The target is an anti-sigma factor antagonist from Tissierellia.

Target sequence: MDVIKKDGIFYLSGEFDIFHAGNVESKIMEDYDKKSDLILDFSGVTFMDSTGLGILISMLKELEEDGNTILVKNATKRIKKVFEITELDKVFGIND

Starting minibinder sequence: GEESAIEFLKELLRLVISLRDPKEIIELLENYAPDYDVDDELLKILIEAIKDEKSVSKKEIIDIVIDLLIFFIEDNADEFYEYREKKRKLQ

Co-folded model of the target and the binder:
Amino acid sequence: MDVIKKDGIFYLSGEFDIFHAGNVESKIMEDYDKKSDLILDFSGVTFMDSTGLGILISMLKELEEDGNTILVKNATKRIKKVFEITELDKVFGIND
Amino acid sequence: GEESAIEFLKELLRLVISLRDPKEIIELLENYAPDYDVDDELLKILIEAIKDEKSVSKKEIIDIVIDLLIFFIEDNADEFYEYREKKRKLQ
Repeated sequence: MDVIKKDGIFYLSGEFDIFHAGNVESKIMEDYDKKSDLILDFSGVTFMDSTGLGILISMLKELEEDGNTILVKNATKRIKKVFEITELDKVFGIND
Repeated sequence: GEESAIEFLKELLRLVISLRDPKEIIELLENYAPDYDVDDELLKILIEAIKDEKSVSKKEIIDIVIDLLIFFIEDNADEFYEYREKKRKLQ
């Protein structure tokens, strides 16, 4: 799974799961500007499991200590359903 | 049907989050499943997945339910068992 930062947005691509997400959190948090919300582009994310969701929640807990949040942009219909069935769609701004 | 399984798993997720003792999950499943027109095969898959865990913790049960939900919404529930075997080998 790849993470590329461009113009303050982190673009994720591949499978966001227990097999491929091992260093995603560290890659994002090393380059993240702590004065702003974390914006994640999910247009390249093809699959996500409970591990991927757990990583997002872990990062969210850290950001909330500074009054910031995580916004997930451009998730596919399939990935949006994952957020919706776990009731995390509003938490991550899925339909914004 | 598939929609019944998804609704059952969604409600199960809510109930598991409120559980005090994760060891009671099997009894909860058996008592709750009849209220939903749930396929016996779904119950078997879910019970087997929970029994395969070395340590039955609340977090592990939540992860199992979430992962099974994901496989159901993608119409890939049959592949859930293979996915769990692959995950177990990673550990």

Every structure and every verdict on binding here comes from computation, not from experiment.

After I70H, the binder is predicted to show a large loss in affinity relative to the parent sequence. Ile70, on the binder's fourth helix, rests against the target's Phe47, Asp49 and Val82. With histidine there, no reliable binding mode emerges, perhaps because a polar ring fits this largely greasy patch poorly.

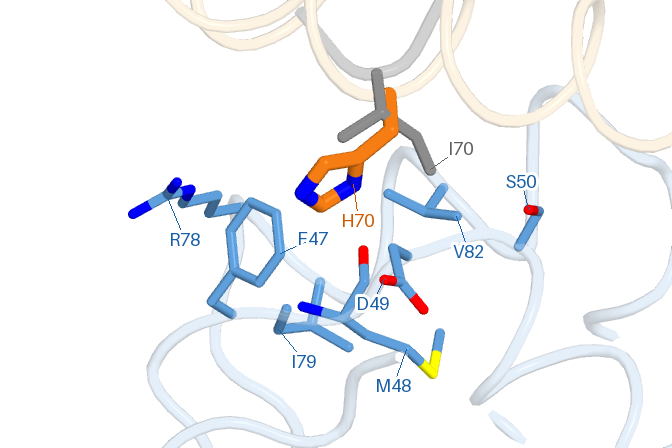
I70H near the target's Phe47, Asp49 and Val82, with the old side chain gray, the new one orange and target residues blue. Here and below, any dashes link polar atoms that lie close in one sampled model; a bond that most other predictions lack is treated as absent in the text.

Against the target, L90V makes for an essentially unchanged binder in the prediction. On the fifth helix, valine touches the target's Ile18 and Phe19 just as leucine does, so a smaller hydrocarbon seems adequate. The binder's Lys87 also picks up a hydrogen bond to target Ser50, but we keep the parent sequence.

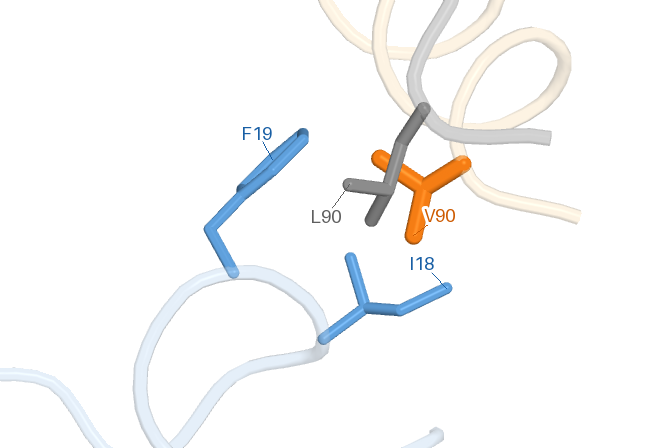
L90V beside the target's Ile18 and Phe19.

D67S appears highly detrimental to predicted binding. Asp67, in the fourth helix, hydrogen-bonds to the side chain and backbone of the target's Ser50, despite the like charge of target Asp49 nearby. The serine mutant cannot be placed with confidence, and losing those bonds may be why.

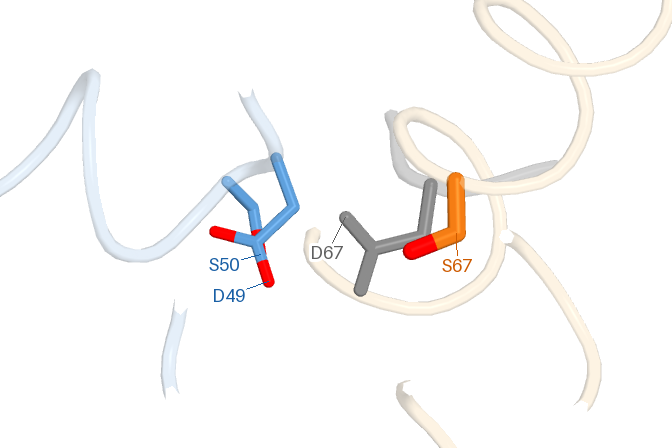
D67S laid onto the parent's pose, with the target's Asp49 and Ser50.

K87F on the target: probable severe impairment. Lys87, on the binder's fifth helix, lies against target Ile18. Phenylalanine might seem a natural partner for isoleucine, yet the modelled complex becomes uncertain. The site may need lysine's flexibility or charge.

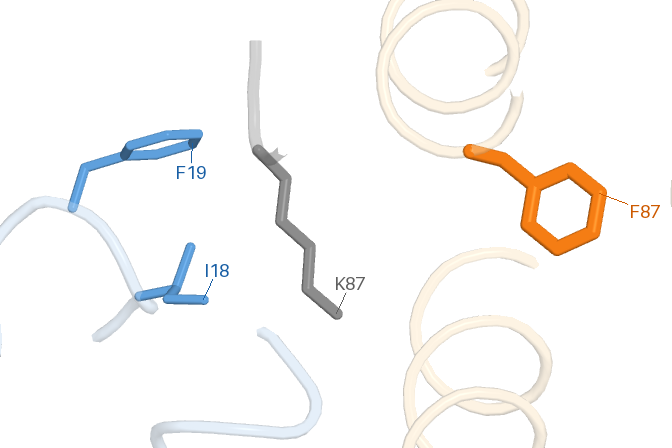
K87F overlaid on the parent's pose, near the target's Ile18 and Phe19.

Expected effect on affinity, D63T: strongly detrimental. Asp63 sits in the fourth helix against the target's Ser50, and threonine leaves no convincing pose. Branching close to the backbone may be awkward here.

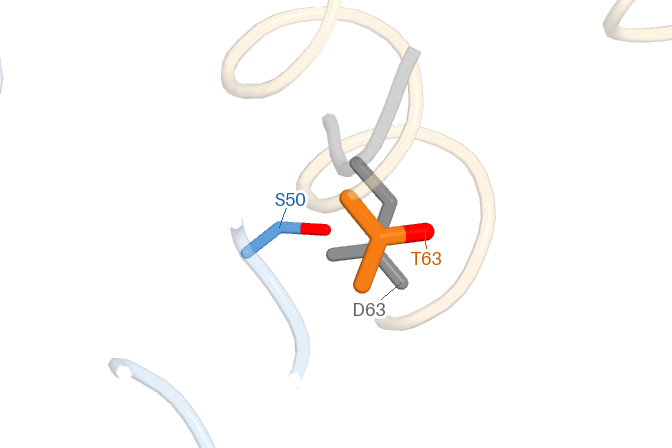
D63T next to the target's Ser50.

After L28K, we expect a gain in affinity over the parent sequence. Position 28 is on the binder's second helix, and neither leucine nor lysine makes lasting contact with the target, so the contacts do not explain the gain. This mutant becomes the parent.

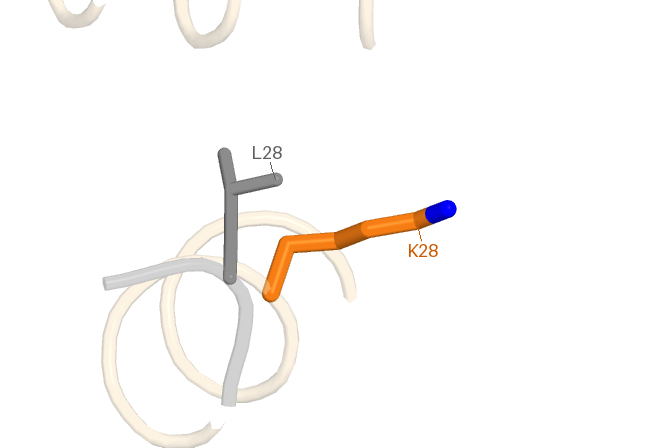
L28K, with no target residue close enough to draw.

L90I makes for a binder predicted to match its parent. Isoleucine keeps leucine's contacts with the target's Ile18 and Phe19. As with valine, one aliphatic group seems to stand in for another, and we leave Leu90 in place.

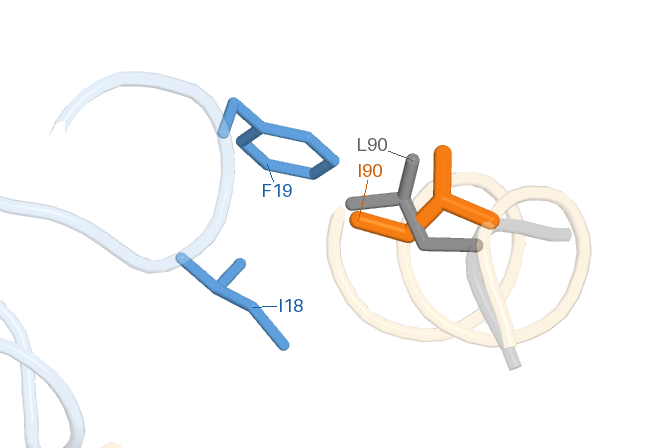
L90I with the target's Ile18 and Phe19.

D63N appears inconsequential for predicted binding. Asparagine meets the target's Ser50 as aspartate does, with nearly the same shape and no charge. Set beside threonine, it suggests that polar shape matters more here than charge. The parent stands.

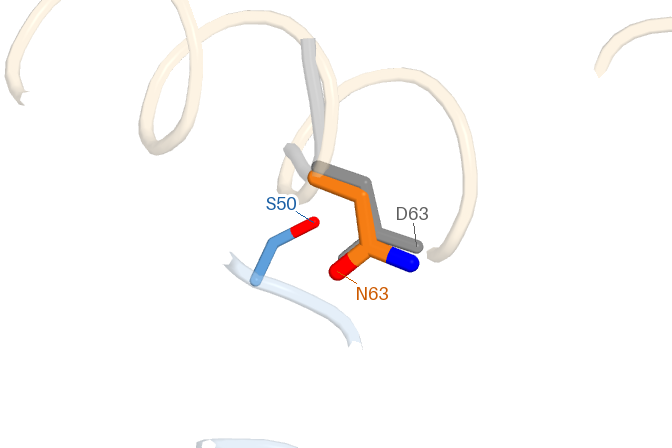
D63N alongside the target's Ser50.

L90N on the target: probable impairment. Asparagine still reaches the target's Phe19 but loses leucine's contact with Ile18. A polar amide is presumably a poor cover for these hydrophobic loop residues.

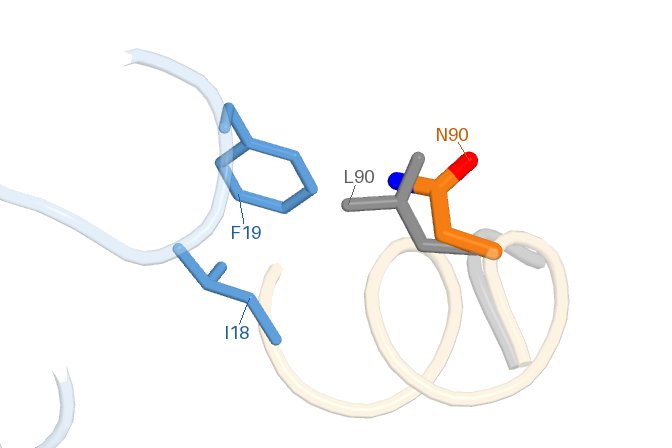
L90N facing the target's Ile18 and Phe19.

Predicted effect on affinity, I66Y: very detrimental. The binder's Ile66 nestles against target Ser50 and Thr86 from the fourth helix. With tyrosine, the binder finds no dependable placement, possibly because the ring is too bulky for that space.

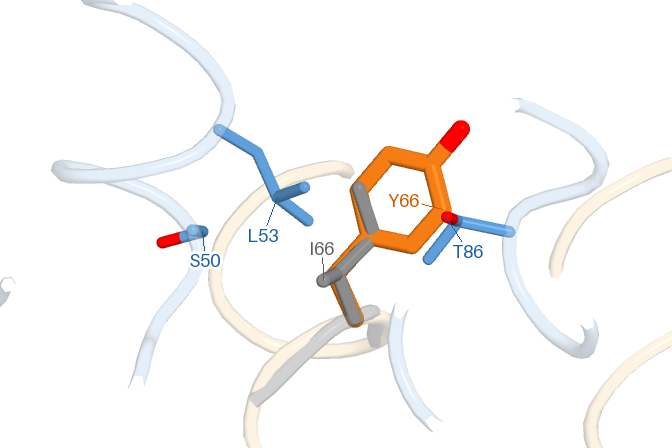
I66Y among the target's Ser50, Leu53 and Thr86.

After L90F, the binder is predicted to gain affinity over the parent sequence. Phenylalanine keeps the contacts with the target's Ile18 and Phe19, and the binder's Gln91 now touches Ile18 as well. A broad aromatic face probably covers this pair more fully than the aliphatic side chains do. We carry L90F forward along with L28K.

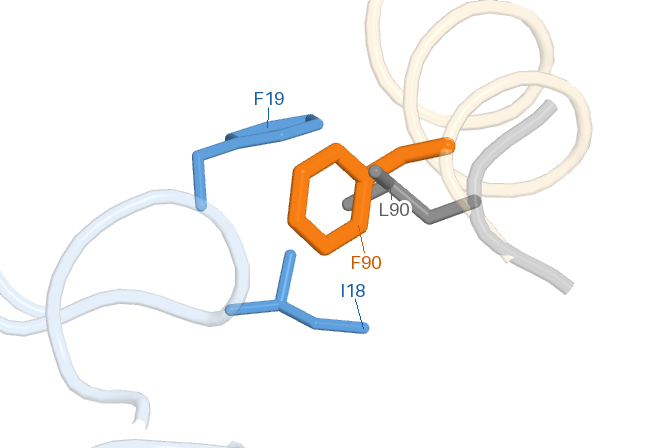
L90F set against the target's Ile18 and Phe19.

Against the target, E24K makes for a worse binder in the model. Neither side chain at this second-helix position holds a contact with the target. Elsewhere, the binder's Lys10 leaves target Ile85, while its Leu13 meets target Thr86. These shifts offer no clear explanation.

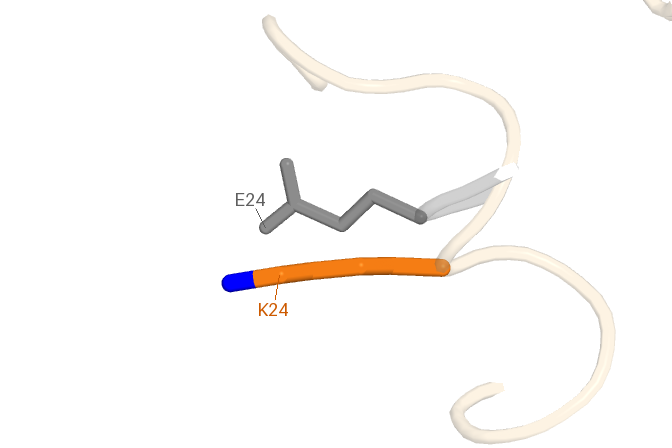
E24K, with no target residue within drawing range.

Y32F appears detrimental to computed binding. The change removes a hydroxyl from a binder loop, where neither ring steadily touches the target. The binder's Tyr83 stops nestling against target Asp49, so the effect may be indirect.

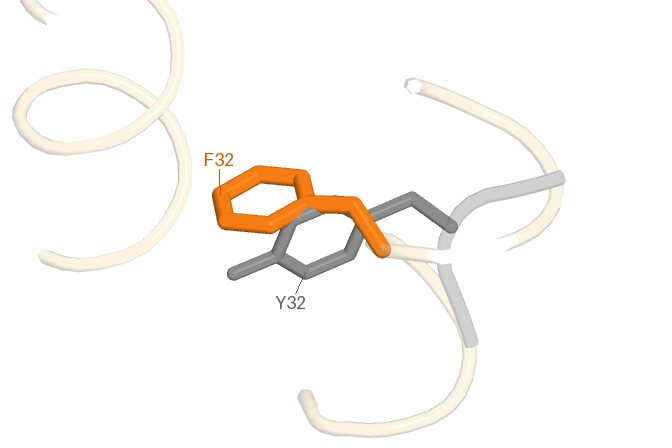
Y32F, with no target residue near enough to show.

F71L on the target: probable major impairment. Like phenylalanine, leucine reaches from the fourth helix to the target's Phe47, but the binder's Ile73 loses touch with target Val82. Contact alone seems insufficient, and Phe47 may need an aromatic partner.

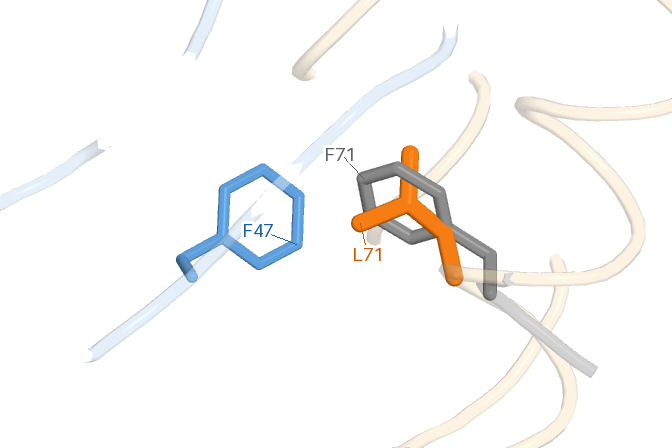
F71L opposite the target's Phe47.

Expected effect on affinity, D67N: sharply detrimental. Asparagine keeps aspartate's shape and removes the like charge beside the target's Asp49, yet no trustworthy pose results. With serine faring similarly, the hydrogen bonds to target Ser50 probably depend on the carboxylate. The swap tolerated at binder position 63 does not transfer here.

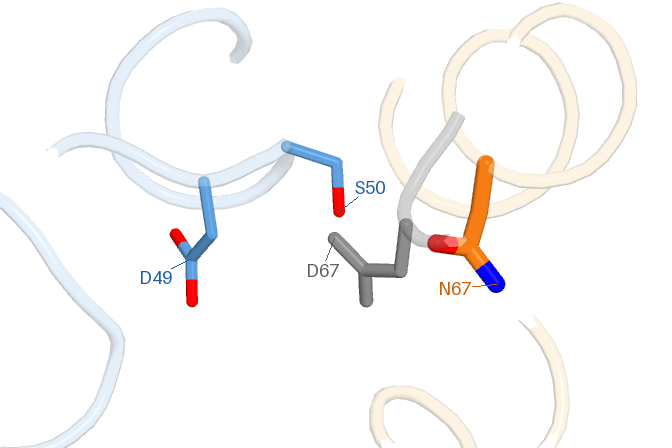
D67N near the target's Asp49 and Ser50.

After I70S, we expect a steep loss in affinity relative to the parent sequence. Serine keeps the target's Phe47 and hydrogen-bonds to the backbone of its Met48, but gives up Asp49 and Val82. The binder's Ile73 also loses Val82, while its Leu13 gains target Thr86. The new hydrogen bond apparently cannot repay the lost hydrophobic packing.

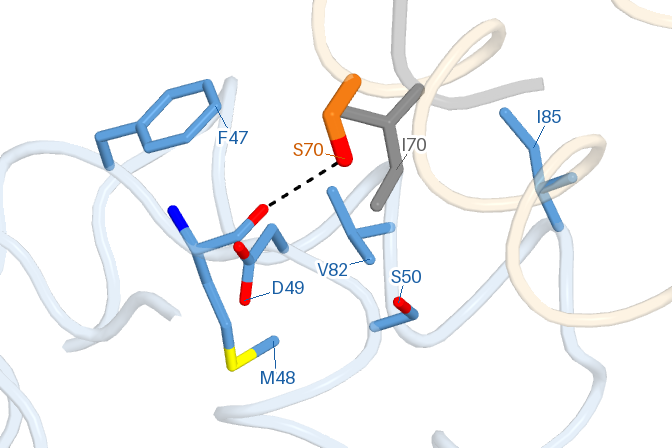
I70S with the target's Phe47, Met48, Asp49 and Val82.

D63L makes for a much worse binder, by prediction. Leucine retains the contact with target Ser50 and adds a backbone hydrogen bond to it, while the binder's Leu69 comes away from target Ile85. Taking threonine and asparagine into account, this position seems to need a small, flat, polar end group.

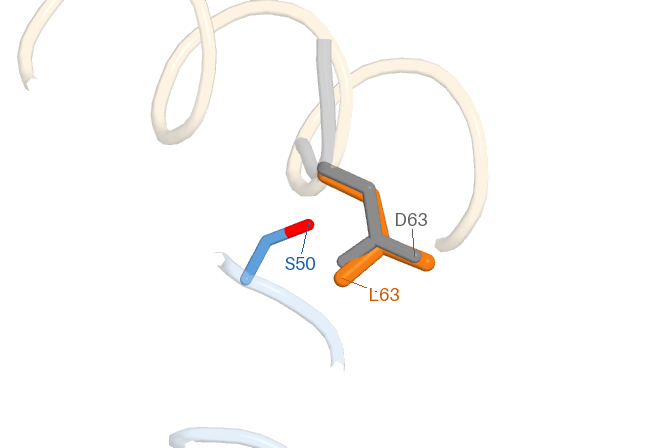
D63L by the target's Ser50.

I70V appears to matter little for predicted binding. Valine holds the target's Phe47 and Val82, though it lets go of Asp49, and the binder's Ile73 slips off Val82. Unlike histidine and serine, it preserves a branched hydrocarbon, which is probably what counts. We keep isoleucine.

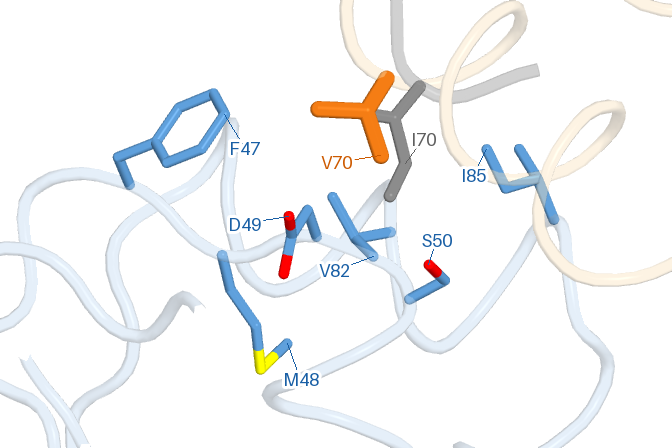
I70V near the target's Phe47, Asp49 and Val82.

I73E on the target: probable improvement. From the fourth helix, isoleucine touches the target's Lys81, Val82 and Ile85, while glutamate keeps only Lys81 and Ile85. A negative charge may suit the neighborhood of Lys81 and target Arg78, although no salt bridge from Glu73 is seen. We keep this change.

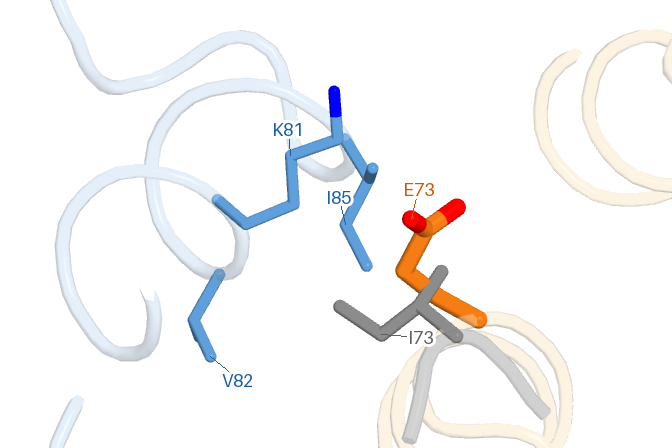
I73E beside the target's Lys81, Val82 and Ile85.

The best design overall thus combines L28K, L90F and I73E. It has a confidently modelled interface and is predicted to bind far better than the starting design.

Final sequence: GEESAIEFLKELLRLVISLRDPKEIIEKLENYAPDYDVDDELLKILIEAIKDEKSVSKKEIIDIVIDLLIFFEEDNADEFYEYREKKRKFQ

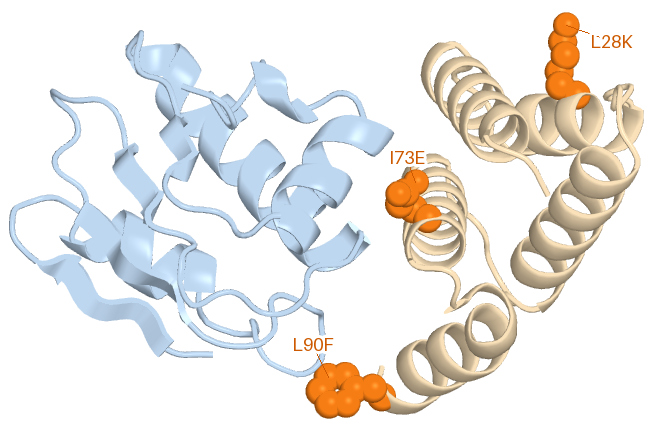
The whole final complex, with the target pale blue, the binder pale orange and the side chains changed from the start as orange spheres.

So what does this target want? The predictions favor a binder whose fourth helix carries much of the interface. They favor a compact, branched hydrocarbon at position 70 near the target's Val82, phenylalanine at 71 against its Phe47, and isoleucine over tyrosine at 66. Around the target's Ser50, they call for aspartate at binder position 67 and aspartate or asparagine at 63. Near the target's Lys81, they prefer glutamate to isoleucine at 73.

On the fifth helix, the predictions favor a hydrophobic side chain at 90 over the target's Ile18 and Phe19, with phenylalanine the best of those tried. They also favor keeping the binder's Lys87, which in the final model forms a salt bridge with target Asp49 and hydrogen bonds to Ser50 and Thr51. The binder's Arg14 and Glu74 form salt bridges with the target's Glu87 and Arg78 respectively, and its Tyr83 hydrogen-bonds to target Asp49, but none of these positions is tested.

The changes to avoid, on these predictions, are polar side chains at binder positions 70 and 90, aromatic rings at 66 and 87, leucine at 71, threonine or leucine at 63, and loss of the carboxylate at 67. Away from the interface, the models favor Lys28, Glu24 and Tyr32 in the binder, for reasons the contacts leave open.